Q: The target is a nuclear transport factor 2 family protein from Sphingomonadaceae.

Target sequence: MADHYLELAKGFLRAFDEGSDVFALVTNDVEVMFPKWGIAKGKEGLAQLYRDLAPYLAGICHHPESFNILADGNRVCIAGVSSGRLADGRTWQPDGACMGQFCTWFTFEGALASRIWIYIDPDYADGTRDYYPWSR

Starting nanobody, numbered sequentially like the target: QVQLVETGGGLVQAGGSLRLSCAASGNTYSVVAFGWFRQAPGKQRELVAAIRVGRPNDYADSVKGRFTISRDNTKGSVYLQMNSLKPEDTAVYYCAALLFNSPGGKFAYWGRGTQVTVSS

This is the structural model for those sequences.
């Protein structure tokens, strides 16, 4: 049911934000797409993605009051805003000029996520703002 | 679930050396750092050394140049080489693991600790 999958997707983000074991929430052959990294395959691939992100990204928190959620059967898209901290101590908050917008697509096989496509701008420090002529 | 088991503690004379080992087992998929902490009687637990993926090792000022943290990726073990030990180093030493995206950057899993006693 769509309500079931919607709650599973929200539960995944909550578990991720709490530092809980998200590897219990994915299939053995899970695929996770992350910008500039590509597609992590399986639990070992996802673990390597985490290790590759850790030197840059200290933590992310997703704000449920911001979520816009669409569900179609076993597929769920959650869009919203995040806040967080980079490994070097810099932080971001959701605002008009700051990067924190996300959209994550989940595909479920039963209660487990089998595909997670993450659409974000990974420039959380806003280091390339002046490159873009539309930036404010 | 990550299980951490420390070994290598004991009694040693000032100026001596010990090597602590930490065996990590269980679900280590999310682990991105290990740390050695210590707690002397009546004192707060303090970070001694940390080994973090993709970053230089961290050391408390009181141990820099004397202690070295390292990791054997093949065995999955974490080590603390402690040289030039002082009575002030006497404490229970704990191995700890940091998970990716842990709230507040707090180490989530802890060993039971191993006693290090440095006699003068």
């Amino acid at each position: 049911m769509a309500d079931h999958y919607l709650e599973l997707a929200k539960g995944f983000l909550r578990a991720f934000d709490e530092g809980s074991d998200v590897f219990a929430l994915v299939t053995n052959d899970v695929e996770v797409m992350f910008p500039k990294w590509g597609i992590a395959k399986g639990k070992e691939g996802l673990a390597q993605l985490y290790r590759d992100l850790a030197p840059y990204l200290a933590g992310i928190c997703h704000h449920p009051e911001s979520f816009n959620i669409l569900a179609d059967g076993n597929r769920v898209c959650i869009a919203g805003v995040s806040s967080g901290r980079l490994a070097d101590g810099r932080t971001w908050q959701p605002d008009g000029a700051c990067m924190g917008q996300f959209c994550t697509w989940f595909t479920f096989e039963g209660a487990l996520a089998s595909r997670i496509w993450i659409y974000i701008d990974p420039d959380y420090a806003d280091g390339t703002r002046d490159y873009y002529p539309w930036s404010r | 679930q990550v299980q951490l088991v420390e070994t290598g503690g004991g009694l040693v004379q000032a100026g001596g050396s010990l090597r602590l080992s930490c065996a990590a087992s269980g679900n280590t998929y999310s682990v991105v750092a290990f740390g050695w902490f210590r707690q002397a009687p009546g004192k707060q637990r303090e970070l001694v050394a940390a080994i973090r993926v993709g970053r230089p090792n961290d050391y408390a000022d009181s141990v820099k140049g004397r202690f070295t943290i390292s990791r054997d990726n093949t065995k999955g073990s974490v080590y603390l080489q402690m040289n030039s030990l002082k009575p002030e180093d006497t404490a229970v030493y704990y191995c700890a693991a940091l998970l990716f995206n842990s709230p507040g950057g707090k180490f989530a899993y802890w060993g039971r600790g191993t006693q290090v006693t440095v006699s003068s």

A: Every structure and binding outcome here comes from computation, not measurement.

Q: What does S30Y+G104K+G105E do to the starting nanobody?

A: It is predicted to diminish binding sharply. In the parent, the best design so far, S30 in CDR1 rests against target Y50, while the two CDR3 glycines make no lasting contact. The candidate has no reliable docked structure. Tyrosine may crowd the interface, or the loop may need its flexible glycines, but the three replacements cannot be judged separately.

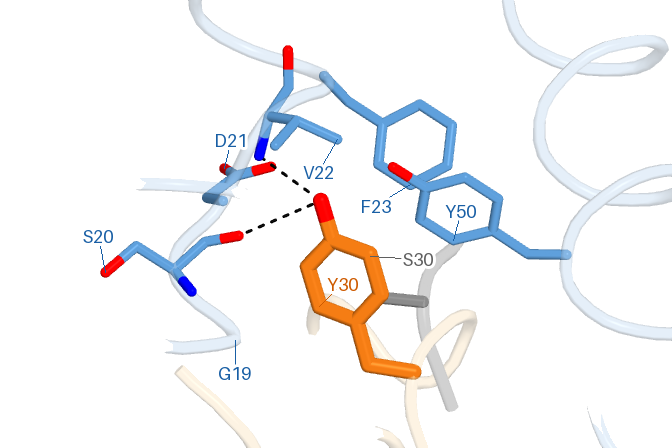
S30Y is shown near target F23 and Y50, with the old side chain gray, the new one orange and target residues blue. Only one of the repeated predictions is pictured each time, with dashes for its possible hydrogen bonds; a bond that most other predictions lack is treated as absent in the text.

Q: How does P103L in CDR3 fare?

A: The calculation strongly disfavors it. P103 lies against target E18, and with leucine no dependable binding arrangement emerges. Proline restricts the backbone, so it may shape the loop in a way that another nonpolar residue cannot.

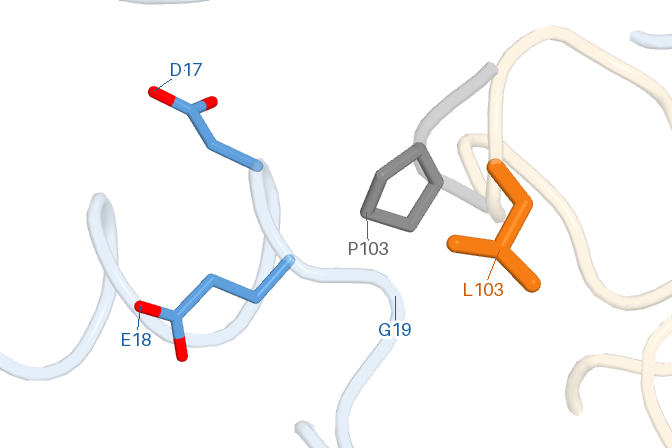
P103L is shown beside target D17, E18 and G19.

Q: And Y29D in CDR1?

A: This is expected to reduce affinity greatly. Y29 reaches target F23, K43, E44 and A47. Aspartate retains only F23 and A47, and the nanobody's S30 also loses target Y50. The short carboxylate probably covers too little surface, and it brings a negative charge near target E44.

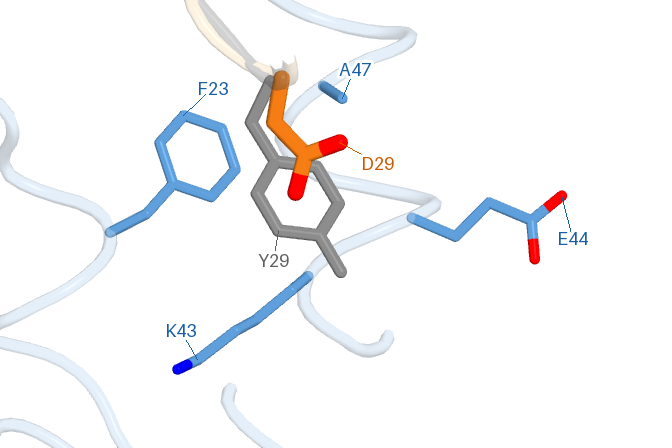
Y29D is shown with target F23, K43, E44 and A47.

Q: What about S30T on its own?

A: It is predicted to destabilize the complex severely. Where serine meets target Y50, threonine adds just a methyl group, yet the candidate cannot be placed on the target with confidence. This suggests little room for a branched side chain.

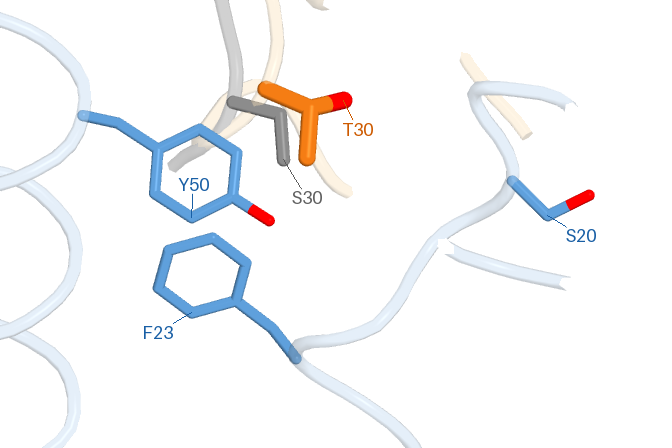
S30T is shown near target S20, F23 and Y50.

Q: What happens with K106R in CDR3?

A: The calculation favors it, and it enters the parent. Neither lysine nor arginine touches the target consistently, and both are positively charged, so the contacts do not explain the gain.

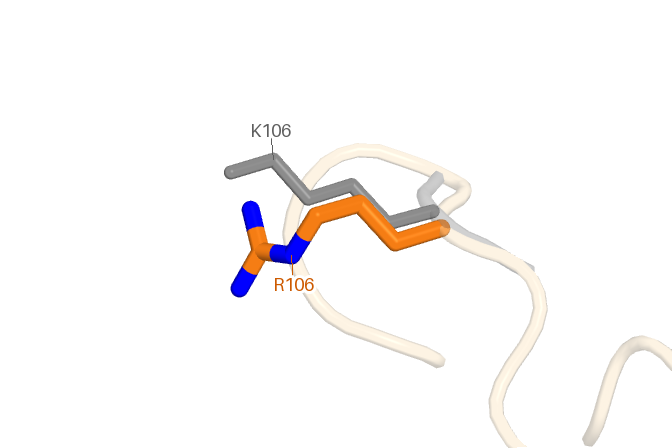
K106R is shown with no target residue close enough to draw.

Q: With R106 in place, what does S30G do?

A: It is expected to enhance affinity and is carried forward. Serine leans on target Y50, whereas glycine only grazes target F23. Removing the side chain may relieve crowding or let CDR1 adopt a more suitable backbone shape, which would also fit the threonine result.

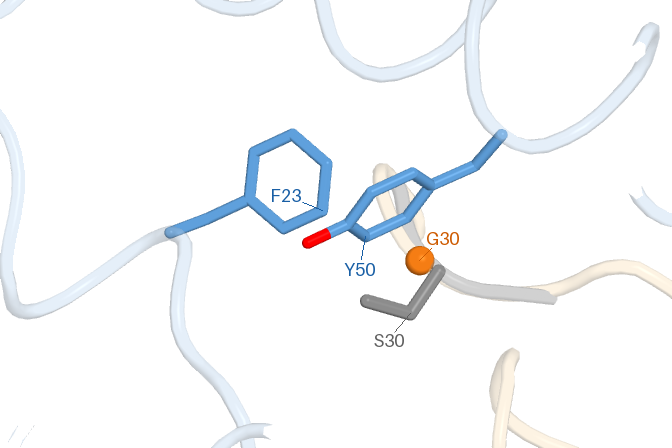
S30G is shown with target F23 and Y50.

Q: How does N57T in CDR2 compare?

A: Predicted binding is essentially unchanged, so the parent keeps N57. Neither residue makes a stable contact with the target, consistent with a tolerant position outside the interface.

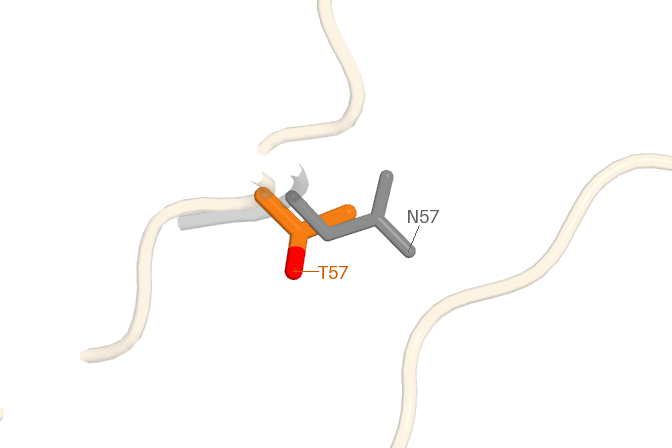
N57T is shown without target residues, as none lies near enough.

Q: What comes of N101I+S102M+P103I in CDR3?

A: Together they are expected to reduce affinity drastically. The parent's N101 hydrogen-bonds to the backbone of target F16 and I60 and sits against F16 and G59. Its S102 skims target G19, and P103 meets target E18. The candidate yields no trustworthy complex. Isoleucine's side chain cannot form asparagine's hydrogen bonds, but the proline is gone too, so the cause is not isolated.

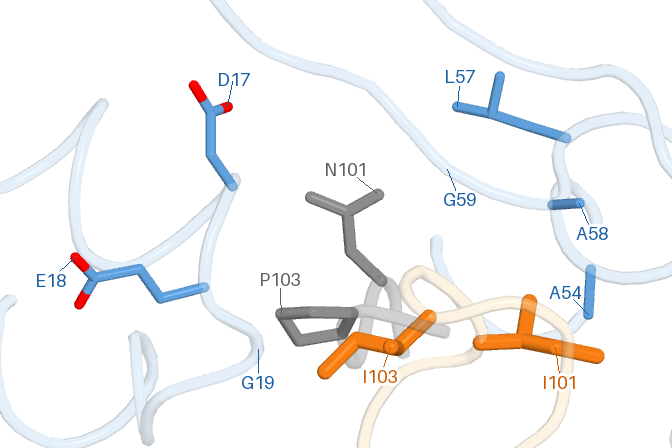
N101I and P103I are shown near target D17, E18, G19 and G59.

Q: What is the effect of V53S in CDR2?

A: The calculation is about neutral, and the parent retains valine. Both side chains contact target R51, and the nanobody's V32 gains a contact with target Y50. A small polar residue apparently serves about as well here as a small nonpolar one.

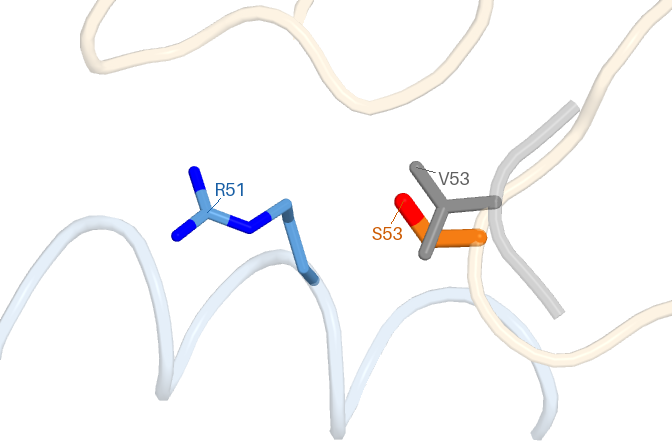
V53S is shown next to target R51.

Q: And the combination A33G+N57P+L99P?

A: It is predicted to stabilize the complex, and all three replacements join the parent. Position 33 in CDR1 and position 57 in CDR2 have no persistent target contact before or after. In CDR3, L99 only brushes target G19, S20 and D21, while P99 settles against G19. The nanobody's framework residue Q1 also comes to touch target D21. Proline may steady CDR3 against this target loop, though no single replacement can take the credit.

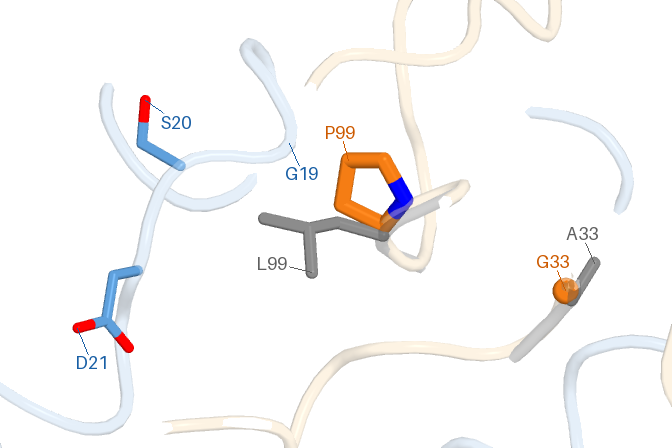
L99P and A33G are shown with target G19, S20 and D21.

Q: What does N27G+F100L+N101H do to that parent?

A: Binding is predicted to diminish steeply. In the parent, N27 of CDR1 hydrogen-bonds to target D21, F100 of CDR3 nestles against target F16, Y50, L53 and A54, and N101 bonds to the target backbone at F16 and I60. The candidate's placement is too uncertain to assign contacts. Glycine removes an amide, leucine removes an aromatic ring, and histidine changes the hydrogen-bonding geometry, so any of them could contribute.

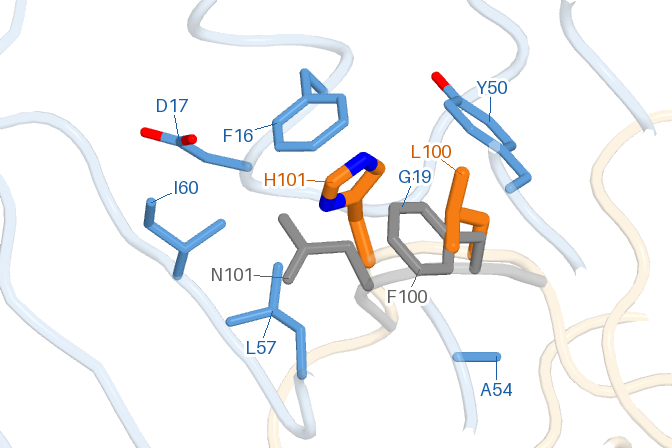
F100L and N101H are overlaid on the parent's pose near target F16, Y50, A54 and I60.

Q: How about N27Q+V53D+F100L?

A: This set is heavily disfavored by the calculation. The longer Q27 loses the hydrogen bond to target D21, keeping only a faint contact. V53 touches target R51 and P55, but D53 keeps only R51. L100 meets the same target residues as F100, and the nanobody's N101 picks up target G59.

The lost hydrogen bond is a plausible cause, and leucine may fill the hydrophobic patch less completely than phenylalanine, though neither is tested alone. Whatever attraction aspartate has for target R51, it does not offset the combined cost.

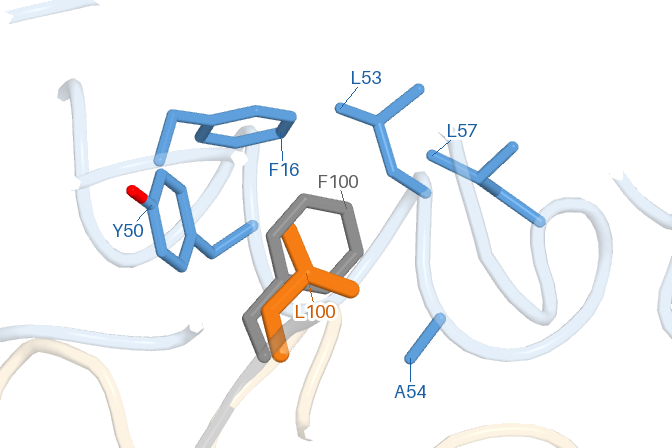
F100L is shown against target F16, Y50, L53 and A54.

Q: What does Y29I give?

A: It is expected to reduce affinity. Isoleucine keeps target F23, K43 and A47 but no longer reaches E44, and the nanobody's Q1 loses target D21. Taken with the aspartate result, this suggests that the site prefers tyrosine's length and broad ring, and that hydrophobicity alone is insufficient.

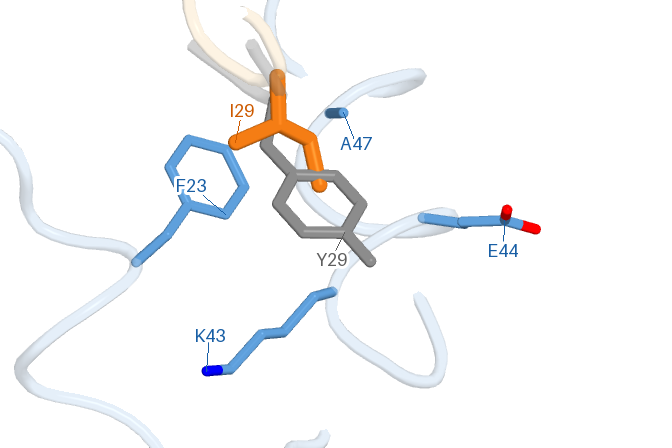
Y29I is shown among target F23, K43, E44 and A47.

Q: What about P103G?

A: The complex is predicted to be destabilized. Proline's contact with target E18 disappears, and glycine makes no lasting one in its place. Since both the larger leucine and the smaller glycine fare worse, proline's compact, rigid ring is probably what suits this position.

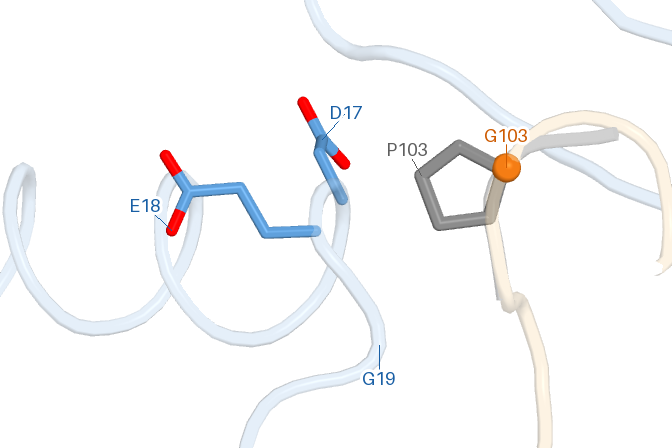
P103G is shown alongside target D17, E18 and G19.

Q: And G30V?

A: The calculation disfavors it, so glycine stays. G30 lightly touches target F23 and Y50, while valine presses on F23. The nanobody's N27 gains a packing contact with target D21, but Q1 loses its own. As with threonine, a branched side chain may nudge CDR1 out of its preferred position.

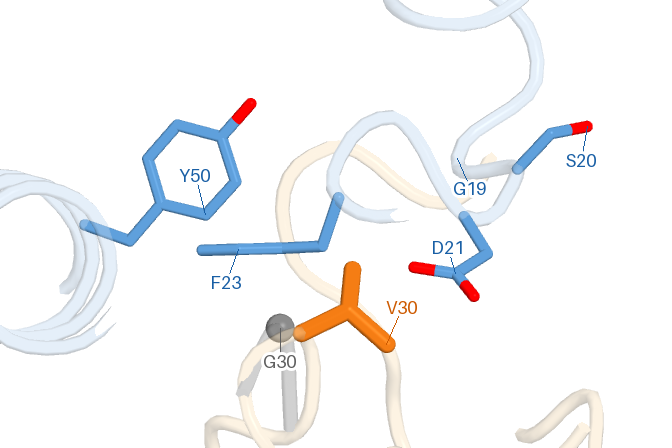
G30V is shown near target D21, F23 and Y50.

Q: Which design comes out best overall?

A: The one carrying S30G+A33G+N57P+L99P+K106R. It has a confidently modelled interface and is predicted to bind far better than the starting nanobody.

Its sequence is: QVQLVETGGGLVQAGGSLRLSCAASGNTYGVVGFGWFRQAPGKQRELVAAIRVGRPPDYADSVKGRFTISRDNTKGSVYLQMNSLKPEDTAVYYCAALPFNSPGGRFAYWGRGTQVTVSS

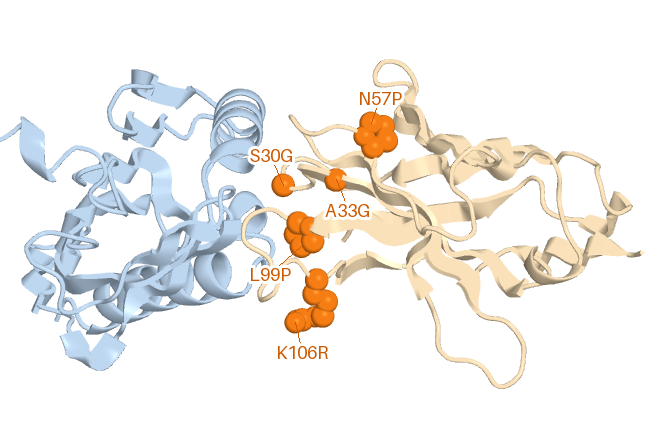
The final complex is shown with the target pale blue, the nanobody pale orange and side chains that differ from the start as orange spheres.

Q: What does this target want from a binder?

A: In CDR1, the predictions favor tyrosine at 29, spanning target F23, K43, E44 and A47, and glycine at 30. In CDR3, they favor proline at 103 against target E18.

The best model also relies on F100 against the hydrophobic patch of target F16, Y50, L53 and A54, and on two asparagines: N27 bonding to target D21, and N101 to the backbone of target F16 and I60. These three are replaced only in combinations, so their individual importance is less certain.

Small side chains at nanobody positions 32 and 53 lie along the target helix around R51, with valine or serine acceptable at 53. R106 is favored without an evident contact, and G33, P57 and P99 are favored as a group.

The predictions argue against shortening Y29, adding bulk or branching at 30, replacing P103, and combinations that remove the asparagines' hydrogen bonds.